A binder at this site on EthD, an ethyl tert-butyl ether degradation protein from Bacteroidota, has to cover hydrophobic side chains while accommodating the charged and polar groups among them. The binder here is a nanobody, with residues numbered sequentially along each chain. All structures and binding changes come from computational prediction rather than laboratory measurement.

Target sequence: MLLFFFLTSLNAFSQQSHSDEGLFKIAIMYPNAEGNTFNIEYYKTKHMPYVAAMLGSNLIKYTIEEGLSNVIPGQPLPYMAIGTFYVKNVEDYQKAIGPNITEIRADFANYTNAIPVILISEVVY

Starting nanobody: QVQLVESGGGLVQAGGSLRLSCAVSGRTFSDLNFGWFRQAPGKEREFVAGISWNGGSTYVADSAKGRFTISRDNAKNSVYLQMDSLKPEDTALYYCAAVDYLLGGITPRASWYEYWGQGTQVTVSS

Co-folded model of the target and the binder:
């Protein structure tokens, strides 16, 4: 039991440290402002699978995060939710999404009234 | 068919001014972030200035800071680059570039812009 736990912890730690280096993140963050709403179930089961299907082999993985708290006690959440695509190449992401951007923008109304903040970054470690 | 058409280039003496325009058609103008880039012969294309889709943020490269101002006019579907105190090193072909704000922000990475104009030549004599 102890040896199995040790090996499992070591593998998980090693994998987590460097598996994403060199990938690009498209982080789509939905601000928590007065009057904003977010339907996480639609986002998780409809919108994100729909967009992800366009990305093909350029997409390595995607995540969906629900905001839980601000680090400063008593401060409101900055974001209700965050959806992140991990891709090999930003230009290929743009080429895949661009032709469908009108439909993708129109689908926002099915799960949110927020205007997303989008950060494109490179995983450097 | 999306088109970006630059105009306003020309020959000007050092210390002079020019105003470049970029007229946009074929897309909803208010969905687009814009950048101005320039390329001198034998040099890499270089970011000059950018303006956000909602007009809330502008960026100007260090080489142009204090001399160039970017603006947009949604009623005319146009983006402008006001260039003051021009120097010979500003001589280049100037390009307007655009990207939907859902696909990308203002960035010096030219390859991250969807649409490009043909460019307008700016020549600054000493």
């Amino acid at each position: 039991m102890l040896l199995f736990f040790f090996l499992t912890s070591l593998n998980a730690f090693s994998q987590q440290s460097h598996s994403d280096e060199g990938l690009f993140k498209i982080a789509i963050m939905y601000p928590n402002a007065e009057g904003n709403t977010f339907n996480i179930e639609y986002y998780k089961t409809k919108h994100m699978p729909y967009v992800a299907a366009m990305l093909g082999s350029n997409l390595i993985k995607y995540t969906i995060e629900e905001g839980l708290s601000n680090v400063i006690p008593g401060q409101p959440l900055p974001y209700m939710a965050i959806g992140t695509f991990y891709v090999k190449n930003v230009e290929d992401y743009q080429k895949a999404i661009g032709p469908n951007i009108t439909e993708i923008r129109a689908d926002f109304a099915n799960y949110t009234n927020a205007i997303p903040v989008i950060l494109i970054s490179e995983v450097v470690y | 068919q999306v088109q970006l058409v630059e105009s306003g280039g020309g020959l000007v003496q050092a210390g002079g001014s020019l105003r470049l325009s970029c007229a946009v058609s074929g897309r909803t103008f208010s969905d687009l972030n814009f950048g101005w880039f320039r390329q001198a012969p034998g040099k890499e294309r270089e970011f000059v200035a950018g303006i956000s889709w909602n007009g809330g943020s502008t960026y100007v490269a260090d080489s142009a800071k204090g001399r160039f101002t970017i603006s947009r006019d949604n009623a005319k579907n146009s983006v402008y680059l006001q260039m003051d105190s021009l120097k010979p090193e500003d001589t280049a072909l100037y390009y307007c570039a655009a990207v939907d704000y859902l696909l990308g922000g203002i960035t010096p990475r030219a390859s991250w812009y969807e649409y490009w104009g043909q460019g307008t030549q700016v020549t600054v004599s000493s």

The starting design, the initial running best, engages the target mainly through CDR3. Mutations always refer to the binder.

The first variant is R27Y+D31Q+W112F. In CDR1, Arg27 lies near the target's like-charged Arg105, with which Asp31 forms a salt bridge. In CDR3, Trp112 rests against the target's Phe24, Val90, Glu91 and Ile120. In silico, affinity improves, and the variant becomes the running best. Tyr27 removes the charge repulsion, Gln31 hydrogen-bonds to Arg105, and Phe112 keeps the tryptophan's partners except Phe24. No single mutation can take the credit.

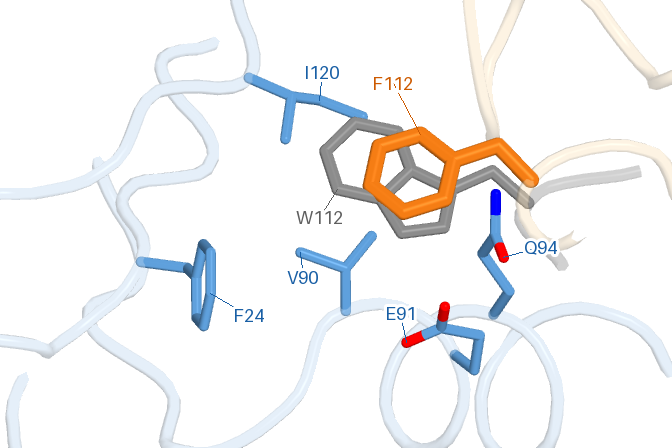
W112F beside target Phe24, Val90, Glu91, Gln94 and Ile120, with the old side chain gray, the new one orange and target residues blue. Throughout, dashed lines are the polar contacts of just the one model drawn; the discussion ignores those that don't recur across predictions.

Y27S+G104L+S111D alters Tyr27, which grazes the target's Ile101; Gly104, which brushes Gln94 and Ile120; and Ser111, which hydrogen-bonds to Glu91. The predicted complex is much looser than with the running best. No reliable pose emerges. Repulsion between Asp111 and the target's Glu91 is plausible, but that mutation is not isolated.

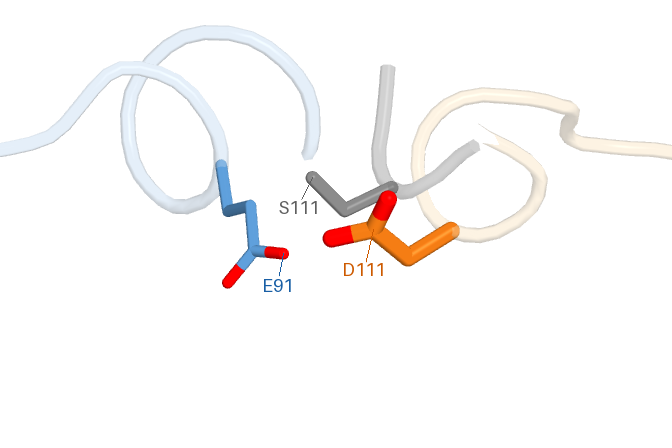
S111D beside target Glu91.

G104F alone places a ring where glycine only skims the target. It produces no net change in predicted binding and is not retained. Phe104 contacts the target's Val90, Gln94 and Ile120, but neighboring contacts rearrange, and hydrogen bonds from Leu103 to Gln94 and Ser111 to Glu91 disappear. Gains and losses apparently cancel.

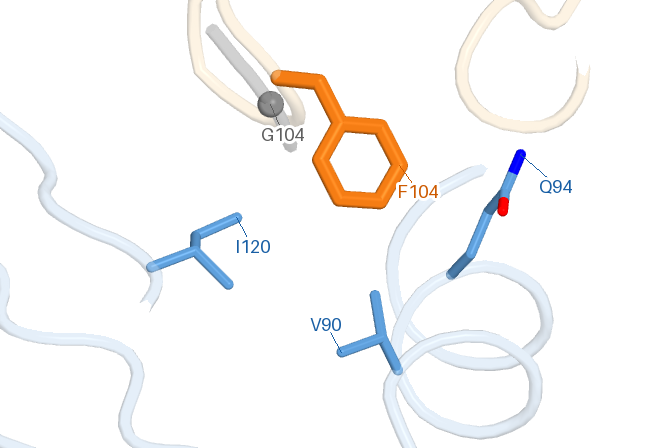
G104F with target Val90, Gln94 and Ile120.

F112S removes the ring lying against the target's Val90, Glu91 and Ile120. This pushes computed binding sharply downward. Ser112 retains only the backbone hydrogen bond to Gln94, and Ser111 loses Glu91. The ring probably both covers nonpolar surface and positions its neighbor.

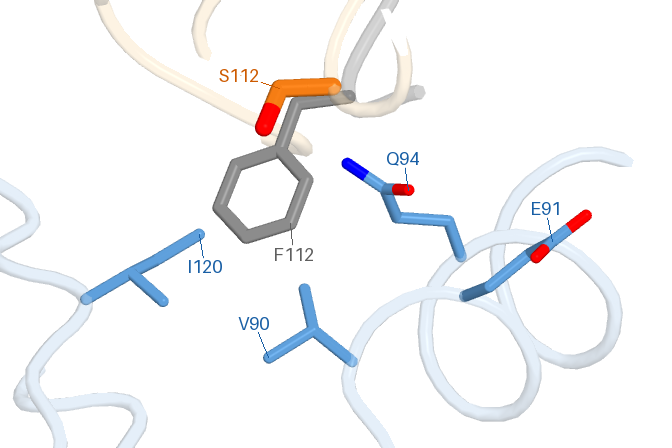
F112S with target Val90, Glu91, Gln94 and Ile120.

Q31E changes the glutamine that hydrogen-bonds to the target's Arg105. The binder is predicted to hold on about as tightly as the running best does, so Gln31 stays. Glu31 forms a salt bridge with Arg105, suggesting that a charged partner here offers little over a neutral one.

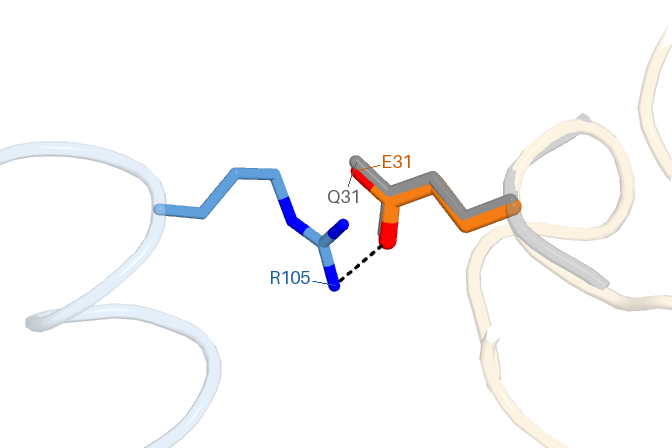
Q31E beside target Arg105.

D100K reverses the charge of the CDR3 aspartate paired with the target's Arg105. Computed affinity falls far below that of the running best. Lys100 lies against Ile101, and Phe112 loses contact with Glu91. A new salt bridge from binder Arg109 to target Glu122 does not compensate, probably because an attraction to Arg105 has given way to a like charge.

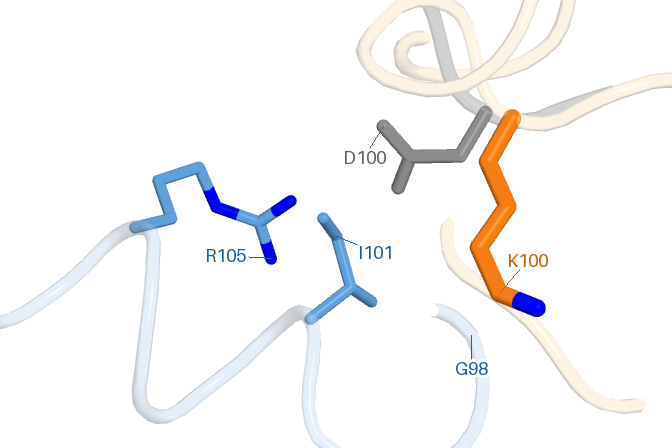
D100K with target Gly98, Ile101 and Arg105.

F112A trims the side chain covering the target's Val90, Glu91 and Ile120 to a methyl group. The modelled complex is far looser. Ala112 only grazes Gln94, and Ser111 again loses Glu91. Since alanine and serine fare alike, missing bulk is a likelier cause than polarity.

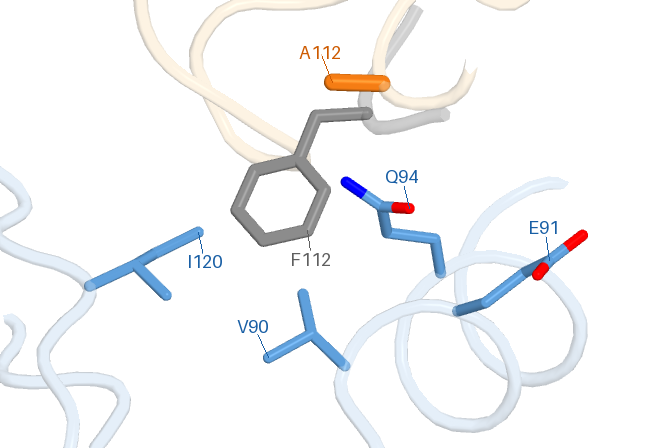
F112A with target Val90, Glu91, Gln94 and Ile120.

Y27R+L102I+L103Q changes Tyr27, at the edge of the target's Ile101, and both CDR3 leucines. Leu102 contacts Ile101, Arg105, Phe108 and Ile118, while Leu103 lies along Gln94, Ile97 and Ile101. Together the mutations produce a predicted loss in binding. Ile102 no longer reaches Ile118, and Arg27 restores a positive charge, while Gln103 adds a hydrogen bond to the Gln94 backbone. Their individual effects remain unresolved.

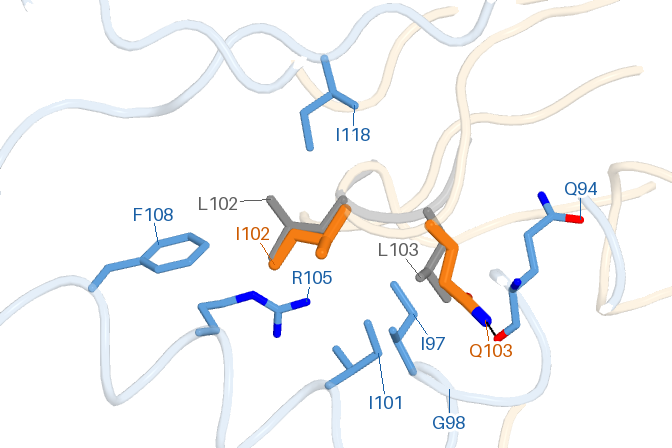
L102I and L103Q with target Gln94, Ile97, Ile101, Arg105, Phe108 and Ile118.

E114S replaces a CDR3 glutamate in marginal contact with the target's Gly98. The mutation pushes predicted binding upward and joins the running best. Ser114 has no persistent target partner, so the contacts do not explain the gain.

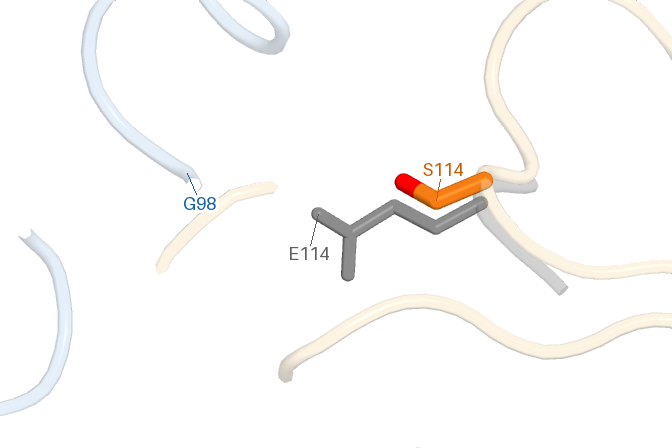
E114S near target Gly98.

L103N makes a polar residue of the leucine that lies along the target's Gln94, Ile97 and Ile101 and bonds to Gln94 through its backbone. The binder is expected to hold on more tightly, and the mutation is carried forward. Asn103 preserves those contacts and adds a hydrogen bond to the Gln94 backbone. Asp100 also gains contact with Ile101, and Leu102 with Pro116. The short amide may seat the loop better; Gln103 makes the same extra bond, but its companion mutations obscure the comparison.

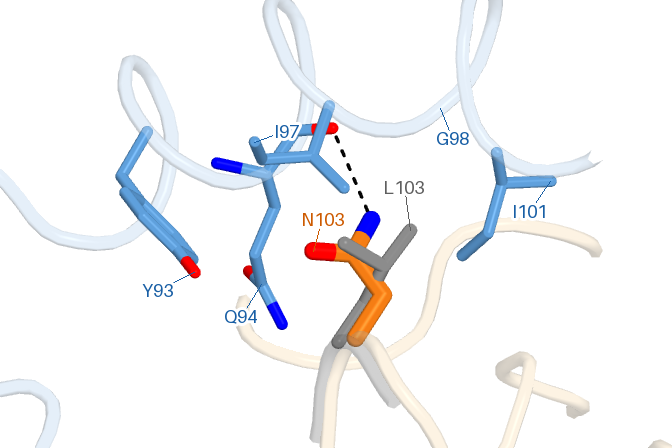
L103N with target Tyr93, Gln94, Ile97, Gly98 and Ile101.

Y101V shrinks a CDR3 tyrosine that lightly contacts the target's Arg105, Ile115 and Ile118. In silico, affinity declines relative to the running best. Val101 no longer reaches Ile115, while binder Trp53 loses Ile115 and Leu102 loses Pro116. The ring may support these neighbors against the target loop.

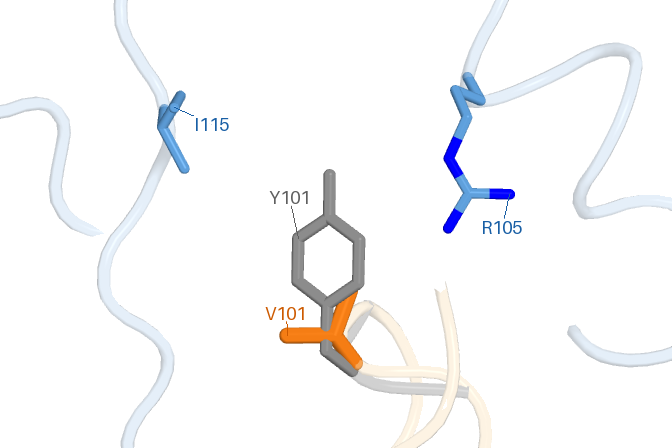
Y101V with target Arg105 and Ile115.

D100K is now made in the updated running best, where Asp100 contacts the target's Ile101 as well as pairing with Arg105. The complex is likely much looser. It has no dependable pose, consistent with the charge reversal near Arg105 being costly in both backgrounds.

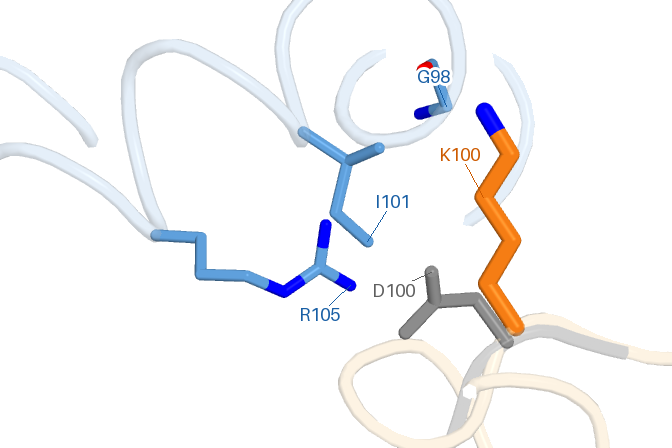
D100K laid onto the earlier design's pose, with target Gly98, Ile101 and Arg105.

V99F+D100Y+N103V replaces Val99, which skims the target's Gln94, along with Asp100 and Asn103, the polar partners of Arg105 and Gln94. It produces a large loss in predicted binding. The binder cannot be placed with confidence. Removing both a salt bridge and a side-chain hydrogen bond could account for this, though the added bulk may also matter.

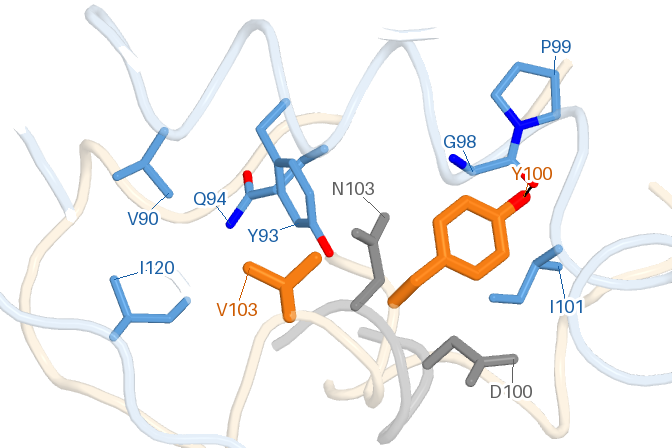
D100Y and N103V with target residues including Tyr93, Gln94, Gly98 and Ile101.

Q31D+S111R+F112N alters Gln31, bonded to the target's Arg105; Ser111, bonded to Glu91; and Phe112, resting against Val90 and Glu91. Computed binding moves steeply downward. Asp31 forms a salt bridge with Arg105, but Arg111 finds none with Glu91 and, like Asn112, merely brushes Gln94. The result fits the earlier ring removals, although it cannot be assigned to F112N alone.

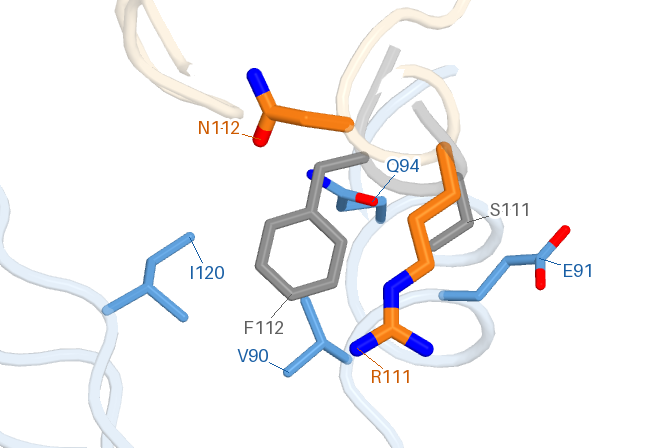
S111R and F112N with target Val90, Glu91, Gln94 and Ile120.

N54D+N103L+F112W changes Asn54 in CDR2, which has no lasting target contact, and reverts Asn103 and Phe112, both hydrogen-bonded to the target's Gln94. The binder is predicted to hold on more loosely than the running best does. Asp54 finds no partner, while Trp112 reaches Phe24 and Ile120 and hydrogen-bonds to Glu91. However, the extra bond to the Gln94 backbone and the neighboring contacts gained with L103N vanish, which may outweigh the larger ring's reach.

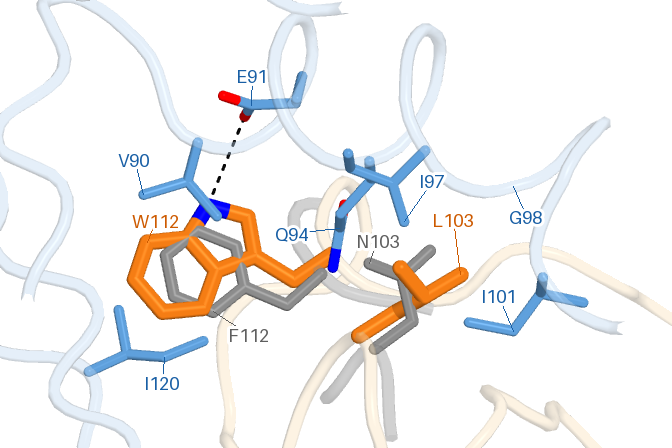
N103L and F112W with target Val90, Glu91, Gln94, Ile97, Ile101 and Ile120.

Y101H substitutes a smaller ring for the tyrosine that skims the target's Arg105, Ile115 and Ile118. Modelled affinity is on par with the running best, which keeps Tyr101. His101 grazes only Ile118, and Leu102 and Asn103 lose contact with the target's Ile101. Unlike valine, histidine leaves Trp53 against Ile115, suggesting that a flat ring suffices.

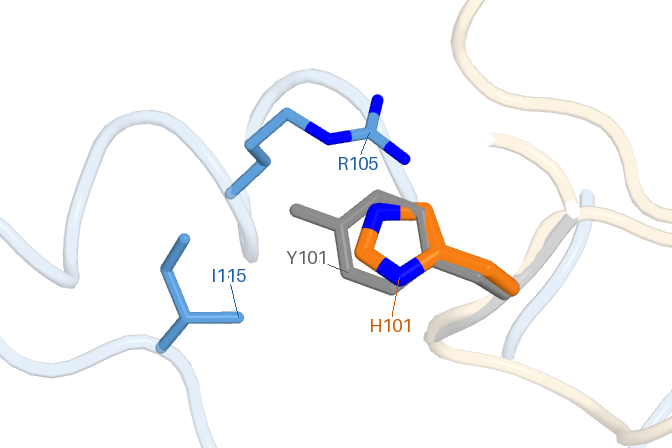
Y101H with target Arg105 and Ile115.

The best design overall carries R27Y+D31Q+L103N+W112F+E114S. It has a confidently modelled interface and is predicted to bind far better than the start.

Final nanobody: QVQLVESGGGLVQAGGSLRLSCAVSGYTFSQLNFGWFRQAPGKEREFVAGISWNGGSTYVADSAKGRFTISRDNAKNSVYLQMDSLKPEDTALYYCAAVDYLNGGITPRASFYSYWGQGTQVTVSS

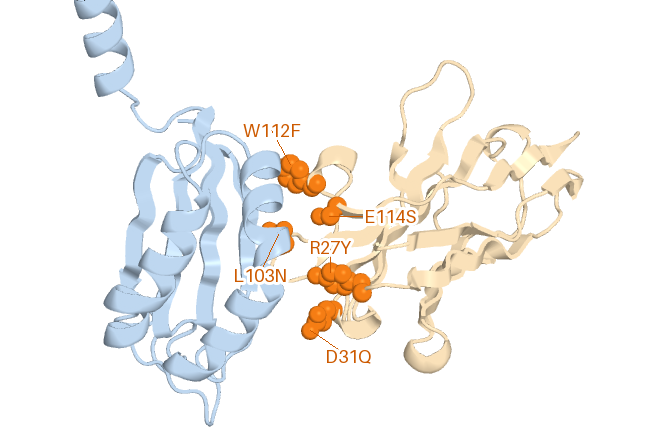
The final complex, with the target pale blue, the binder pale orange and side chains that differ from the start as orange spheres.

The predictions favor a binder that combines nonpolar coverage with well-placed polar partners. Its main supports are an aromatic residue at binder position 112, over the target's Val90 and Glu91, and an aspartate at 100, paired with Arg105. A short amide at 103 bonds to the Gln94 backbone while lying along Ile97 and Ile101. Glutamine or glutamate at 31 supplies another partner for Arg105, and tyrosine or histidine suits 101. Serine is preferred to glutamate at 114, for unclear reasons.

Leu102 against the target's Ile101, Arg105, Phe108 and Pro116, Ser111 against Glu91, and Trp53 against Ile115 complete the interface, though none is tested alone. The predictions argue against small residues at 112, a positive charge at 100 and valine at 101, and show no benefit from a ring at 104, where new contacts displace existing ones.